The target is a PpiC domain-containing protein from an unclassified Oleiphilus, possibly shown here as a single domain.

Target sequence: MMFFAFSFGMVLANLLAQNAAQKEVEERAPLLVYKGIDKNLEDLSPEFKERISKLERERRRTLEMAALQMHIYQYAKDHKVSAEQAGKTLFPKSEYEVDSQRVSDFYHANQEHIAKPFYQVEQEITAQLEYQSVKNLKEQLLASLQKSGDLAILPSQ

Starting minibinder sequence: NLKEEIEKIETLIKILFRLIKLIKDTIKYAQKTKNPEIQDRLIKLIKDAMDLAEDVVDMLKNGATSSEVNTAEVLVILYEQEYKELVKKD

In silico complex, binder last:
């Protein structure tokens, strides 16, 4: 077993606690009541604290996906187009497509770390760059909807 | 082919050391930054890098295809670039 997972796990837990303290206002609602006493996240053992935190992150990711779908549907309704056409308009291929020059540029800029010829890694480079481009576009759209007030993702009740 | 398998292992070990360094650097910076948006992104990066490190360890134990090794190699590069970008913006 590698020692890094053990050491980094403890440091990450401390960083998560620091981050959680900064967000205390958003997450102060009690999680449960035991023998008449409200219990919060800090009252849980580290393992259950991490499990709850993981579930809350997954909840947020799921709600973000749902919000993007709702927006696509609303766009289709407002513009009298199919959901497919709305999706193409909101996520145009030109905004996330990674052309061969960009893939080649990535390879050559990082060639000292990639010990294989381009043709052996081209597909993996393309896939990862496209994944990042799509992720960035989704995040930009979600941020725009939240800034406009059209979207608010609420903390767990 | 023994030569190919040794090369995969050497590549994976190099990736793992790069991830360890990246995780250490990112944690250190995340503890110091006062920008909560930057800190949130650094925490996400730490988790992604730790997940990849676990995958690389599994590859070292159980073997890996060339495609899996190539993907890990591209990912560590992208994570290192994200760290540099976040530090630059802060």
């Amino acid at each position: 077993m590698m020692f890094f997972a053990f050491s980094f796990g403890m440091v990450l837990a401390n960083l998560l606690a620091q981050n959680a303290a900064q967000k205390e206002v958003e997450e102060r609602a009690p999680l449960l009541v035991y023998k008449g006493i409200d219990k919060n996240l800090e009252d849980l053992s580290p393992e259950f604290k991490e499990r709850i935190s993981k579930l809350e992150r997954e909840r947020r990711r799921t709600l973000e996906m749902a919000a993007l779908q709702m927006h696509i549907y609303q766009y289709a309704k407002d513009h009298k187009v199919s959901a497919e056409q709305a999706g193409k308009t909101l996520f145009p291929k030109s905004e996330y497509e990674v052309d061969s020059q960009r893939v080649s540029d990535f390879y050559h800029a990082n060639q000292e770390h990639i010990a294989k010829p381009f043709y052996q890694v081209e597909q993996e480079i393309t896939a990862q760059l496209e994944y990042q481009s799509v992720k960035n576009l989704k995040e930009q759209l979600l941020a725009s909807l939240q800034k406009s007030g059209d979207l608010a993702i609420l903390p767990s009740q | 082919n023994l030569k190919e398998e040794i090369e995969k292992i050497e590549t994976l070990i190099k990736i793992l050391f790069r991830l360890i360094k990246l995780i250490k650097d990112t944690i250190k910076y995340a503890q110091k930054t006062k920008n909560p948006e930057i800190q949130d992104r650094l925490i996400k990066l730490i988790k992604d890098a730790m997940d990849l490190a676990e995958d690389v360890v599994d590859m070292l134990k159980n073997g890996a295809t060339s495609s899996e090794v190539n993907t890990a190699e591209v990912l560590v590069i992208l994570y290192e670039q994200e760290y540099k970008e976040l530090v630059k913006k802060d």

All structures and outcomes here are computed predictions, and none has been tested experimentally.

The first mutant, K44D, gives a predicted gain. K44, on binder helix 2, has no lasting contact with the target, whereas the aspartate forms a salt bridge with target R57. Reversing the charge near this arginine probably explains the gain, and the mutant becomes the baseline.

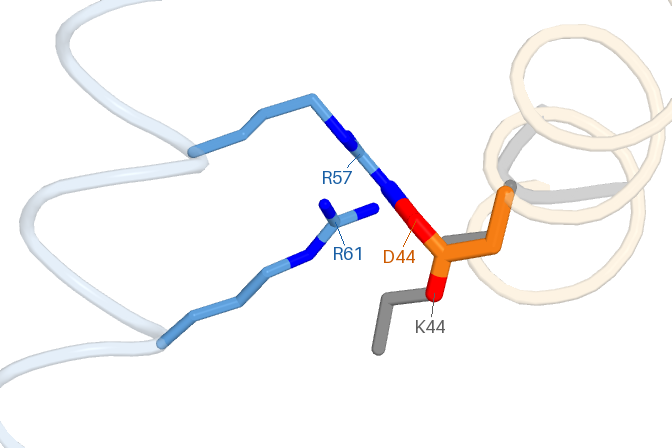
K44D with target R57 and R61, showing the old side chain in gray, the new one in orange and target residues in blue. Dashes in these pictures mark polar contacts in a single prediction; the text follows the consensus of the predictions, so the two can differ.

With E73N/L75K on helix 3, predicted affinity rises. E73 only grazes target H113, I114 and A115, while N73 hydrogen bonds to the backbone of H113. K75 lies against target Q128, as the leucine does. The new hydrogen bond is a plausible cause, but neither substitution is tested alone. Both join the baseline.

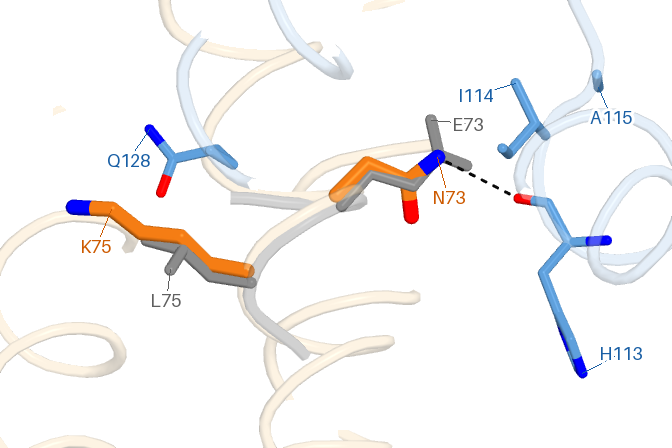
E73N/L75K with target H113, I114, A115 and Q128.

S66Q, also on helix 3, is computed to be neutral. Either side chain just brushes target K116. Binder E7 gains a salt bridge with that lysine, but binder N70 loses its contacts with it, and binder M50 parts from target F8. These changes may offset one another, and S66 stays.

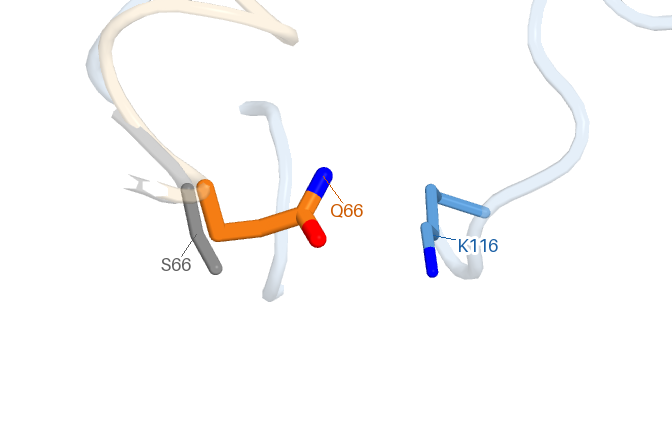
S66Q beside target K116.

L78I leaves predicted affinity about level. Both isomers rest against target F106 and Q128 from helix 3, and isoleucine also reaches Q132. Either hydrophobic shape seems to serve, so the baseline keeps its leucine.

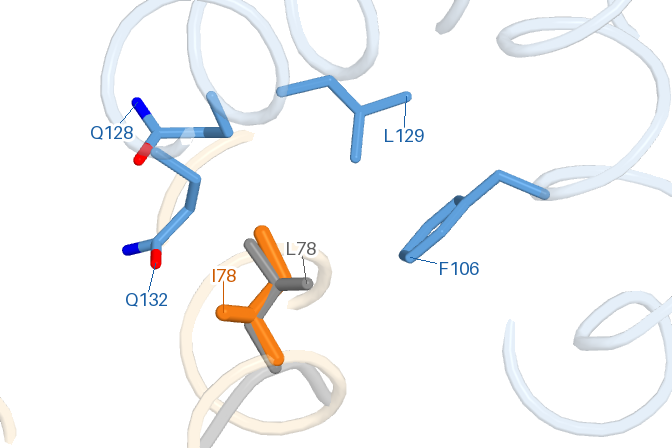
L78I with target F106, Q128, L129 and Q132.

S67K brings no clear predicted change. The helix 3 serine hydrogen bonds to target E124; the lysine lies along that glutamate, forms a salt bridge with it and hydrogen bonds to target Q123. The cost of ordering and desolvating a long charged side chain may cancel the added contacts. It is not carried forward.

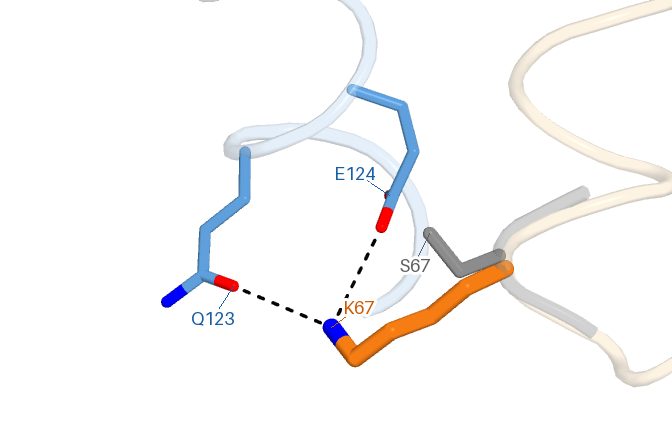
S67K with target Q123 and E124.

The helix 3 pair V74N/Q81A produces a large predicted loss. In the baseline, V74 nestles among target F106, I125 and Q128, and Q81 hydrogen bonds to target N110. The mutant cannot be placed reliably on the target, so its contacts are unknown. A polar amide in the valine's largely hydrophobic site is a likely problem, although its effect cannot be separated from that of Q81A. Neither is kept.

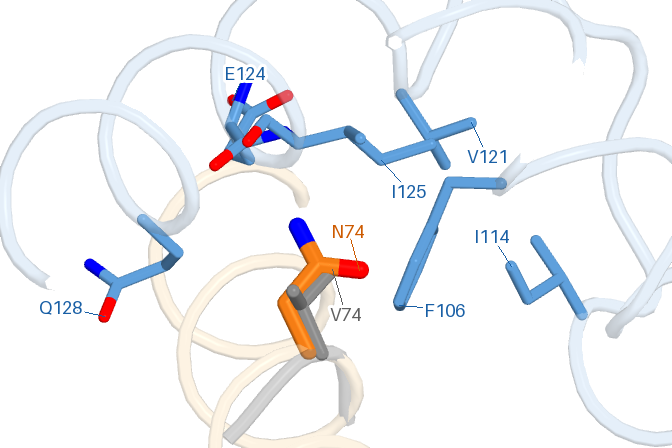
V74N overlaid on the baseline pose, with target F106, I114, V121, E124, I125 and Q128.

For K75I/L78E, on the same helix, predicted affinity falls sharply. Position 75 still meets target Q128, and E78 remains against F106 and Q128, even adding a hydrogen bond to the latter. Over on helix 2, binder D40 and I43 lose their hold on target R57. Partly burying a carboxylate beside F106 could be costly, but K75I may also contribute. The baseline stands.

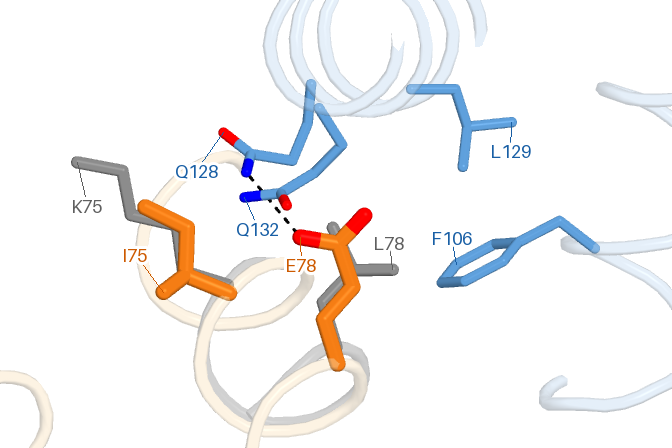
K75I/L78E with target F106, Q128, L129 and Q132.

D48P, on helix 2, is computed to make little difference. The aspartate has only a glancing contact with target K135, and the proline has no persistent partner. Proline usually strains a helix, and the contacts do not explain why it is tolerated here. D48 is retained.

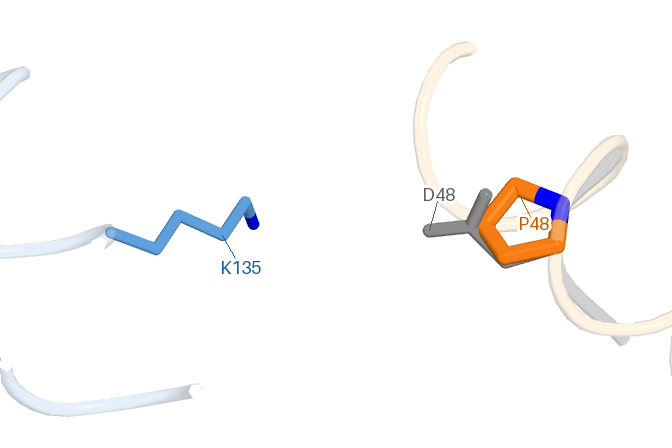
D48P near target K135.

K47F, on helix 2, yields a large predicted gain. K47 holds a positive charge close to target R57. The phenylalanine instead fits against target L16, E50, S53, K54 and R57, and binder D51 gains a salt bridge with K54, although binder M50 loses touch with target F8. The benefit probably combines relief of repulsion with burial of the ring against the leucine and the aliphatic stems of the charged residues. This mutant is the new baseline.

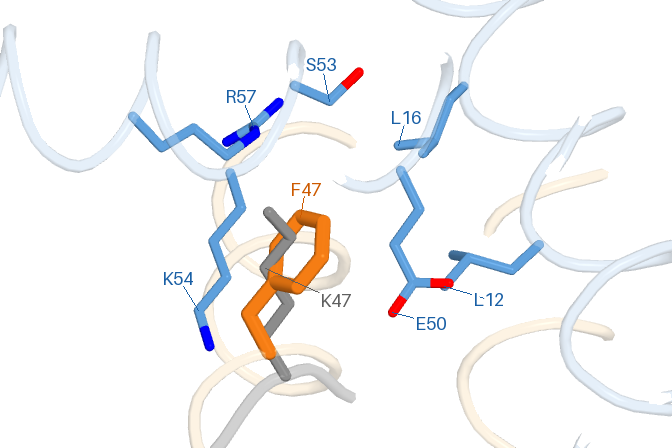
K47F with target L12, L16, E50, S53, K54 and R57.

Predicted affinity holds steady with Q31W on helix 1. Both residues touch target L15 and hydrogen bond through their backbone to target Q18. The tryptophan also spreads over N14 and Q18, and binder Q39 gains a hydrogen bond to Q18. Covering these polar side chains with a ring appears to be worth little, and Q31 stays.

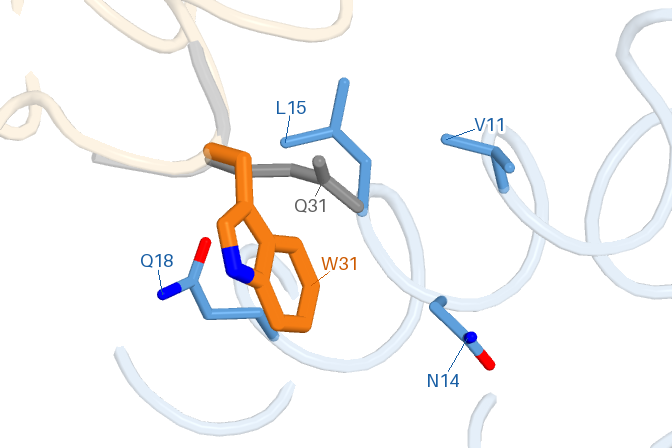
Q31W with target V11, N14, L15 and Q18.

Q81M, on helix 3, shows neither a predicted gain nor a loss. The hydrogen bond to target N110 gives way to a faint contact with target F106. That bond therefore looks dispensable, which points toward V74N as the main liability in V74N/Q81A without proving it. The methionine is not adopted.

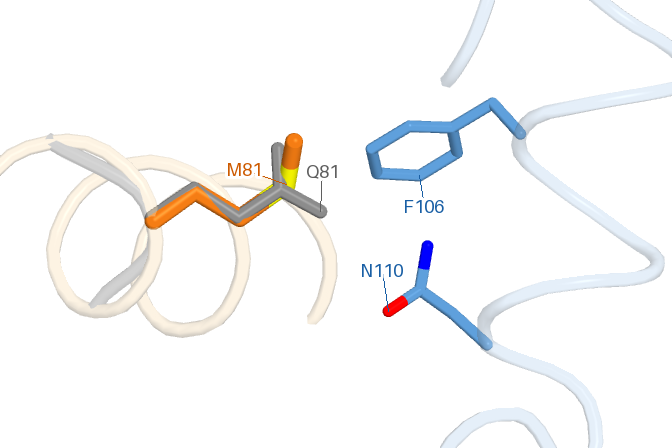
Q81M with target F106 and N110.

D40A is computed to be unfavorable. From helix 2, D40 forms salt bridges with target K23 and R57, a hydrogen bond to N19 and a backbone hydrogen bond to R57. Alanine scarcely reaches N19 and K23. Binder P36 picks up contacts with target N19, Q22 and K23, while binder I27, Q39 and I43 give up some packing. The carboxylate seems to anchor this region, and it remains in the baseline.

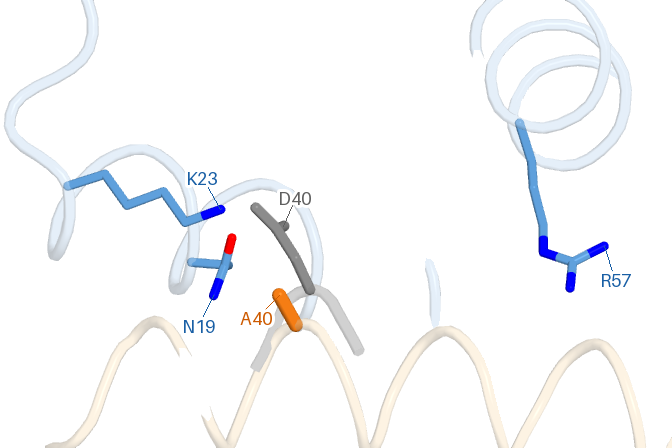
D40A with target N19, K23 and R57.

I43P/N70D leads to a steep fall in predicted affinity. On helix 2, I43 touches target L15, L16, N19 and R57, but proline keeps only L16, and binder Q31 and Q39 lose contacts nearby. On helix 3, N70 hydrogen bonds to target K116 and the backbone of Q120; D70 forms a salt bridge with K116 but sits near the negative charge of target E124. Lost packing, helix distortion and repulsion could each play a part. Both substitutions are dropped.

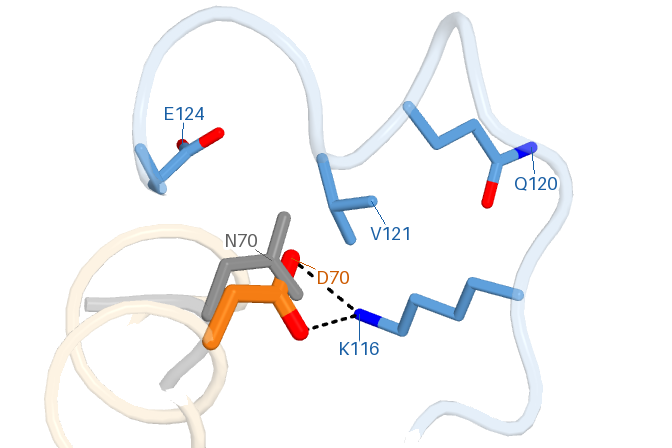
N70D with target K116, Q120, V121 and E124.

With V74I, predicted affinity is essentially unchanged. Isoleucine preserves the valine's contacts with target F106, I125 and Q128 and adds I114, while binder E54 meets target M1. This helix 3 site apparently has room for a slightly larger hydrophobic residue without rewarding it, so V74 stays.

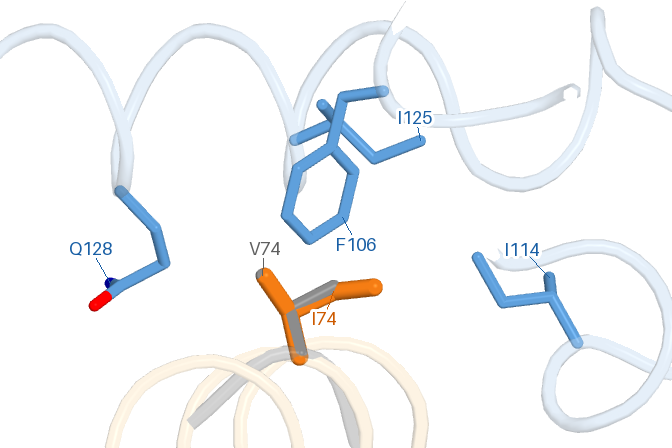
V74I with target F106, I114, I125 and Q128.

The helix 1 mutant I20M/A30R gives a predicted loss. I20 rests on target F4 and A30 on target L15, and neither replacement keeps a stable contact. The binder shifts, separating its I23 from target F8 and its I27 from target V11 and L12. A bulky, charged arginine may fit this hydrophobic face poorly, though the methionine could share responsibility. The pair is set aside.

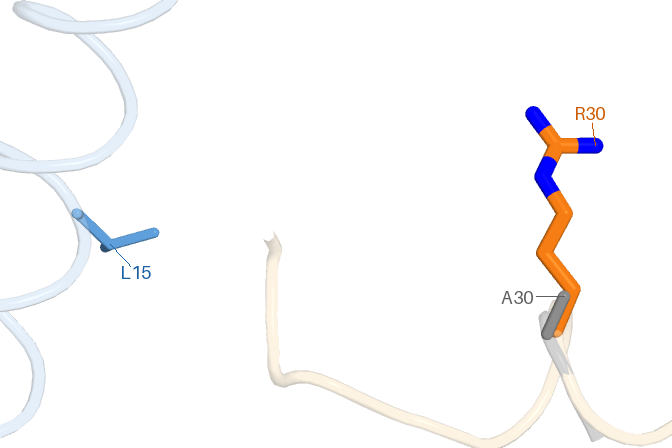
A30R beside target L15.

D48Q comes out neutral in the predictions. In the current baseline, D48 forms a salt bridge with target R61, whereas glutamine merely skims target K135. That bridge from helix 2 seems to contribute little, and the baseline is unchanged.

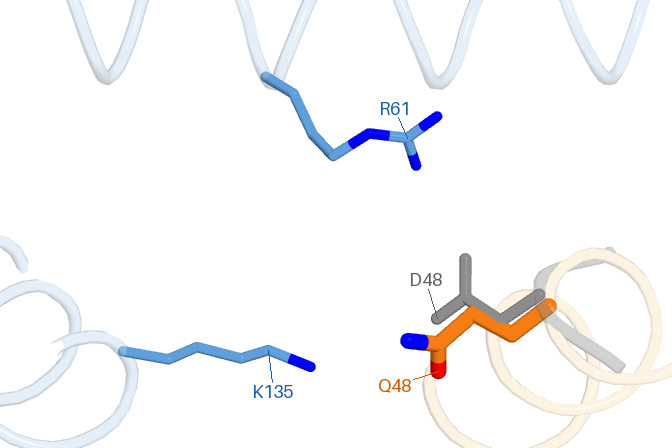
D48Q with target R61 and K135.

M50V, on helix 2, has little effect on predicted affinity. Methionine lies against target L12, while the shorter valine makes only slight contact with target F4. Binder I27 and I46 also cover L12 in the baseline, which may make the methionine expendable. M50 is kept.

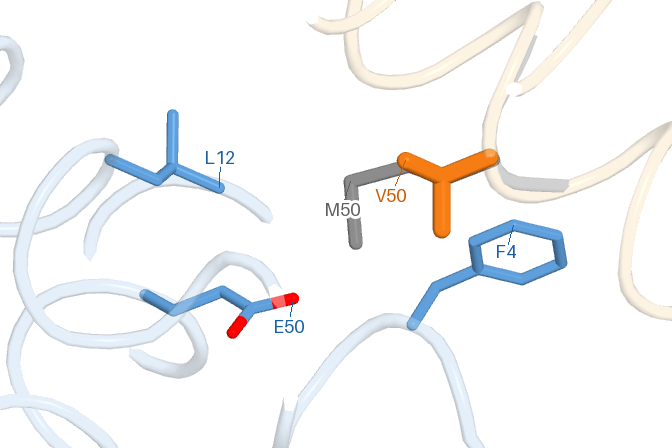
M50V with target F4, L12 and E50.

The best design overall is K44D/K47F/E73N/L75K, which has a confidently modelled interface and a large predicted gain over the start.

Final sequence: NLKEEIEKIETLIKILFRLIKLIKDTIKYAQKTKNPEIQDRLIDLIFDAMDLAEDVVDMLKNGATSSEVNTANVKVILYEQEYKELVKKD

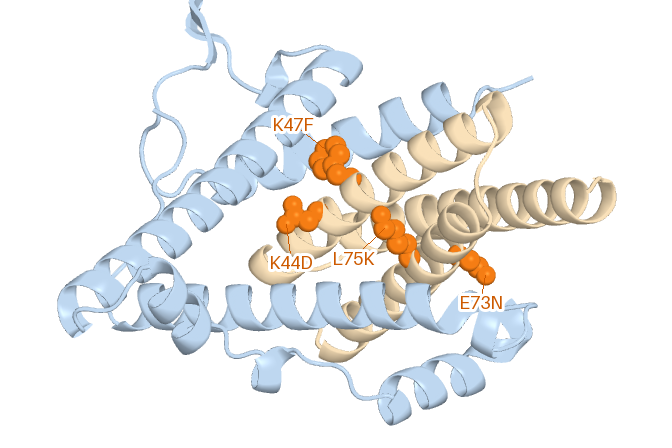
The final complex, with the target in pale blue, the binder in pale orange and side chains that differ from the start as orange spheres.

The predictions favor a binder that covers the target's hydrophobic N-terminal helix and the separate patch around F106, with complementary charges near target K23 and R57. Binder I20, I23, I27, A30, I43 and I46 supply the nonpolar surface for target F4, F8, V11, L12, L15 and L16. The clearest evidence from single substitutions is on helix 2, where phenylalanine is strongly preferred to lysine at position 47, and aspartates are favored at 40 and 44.

On helix 3, the predictions support aliphatic residues facing target F106: valine or isoleucine at 74, and leucine or isoleucine at 78. Binder N70 and N73 provide neutral amides that hydrogen bond to the target backbone, although N73 is supported only together with K75. The substitutions tried at binder positions 31, 48, 50, 66, 67 and 81 make little difference, so an extra modelled contact is not enough reason to expect a gain.

The predictions argue against lysines near target R57 and against removing the carboxylate at binder position 40. With less certainty, because each appears only in a double mutant, they also argue against a polar residue at 74, an acid at 70 or 78, a proline at 43 and a bulky charged residue at 30.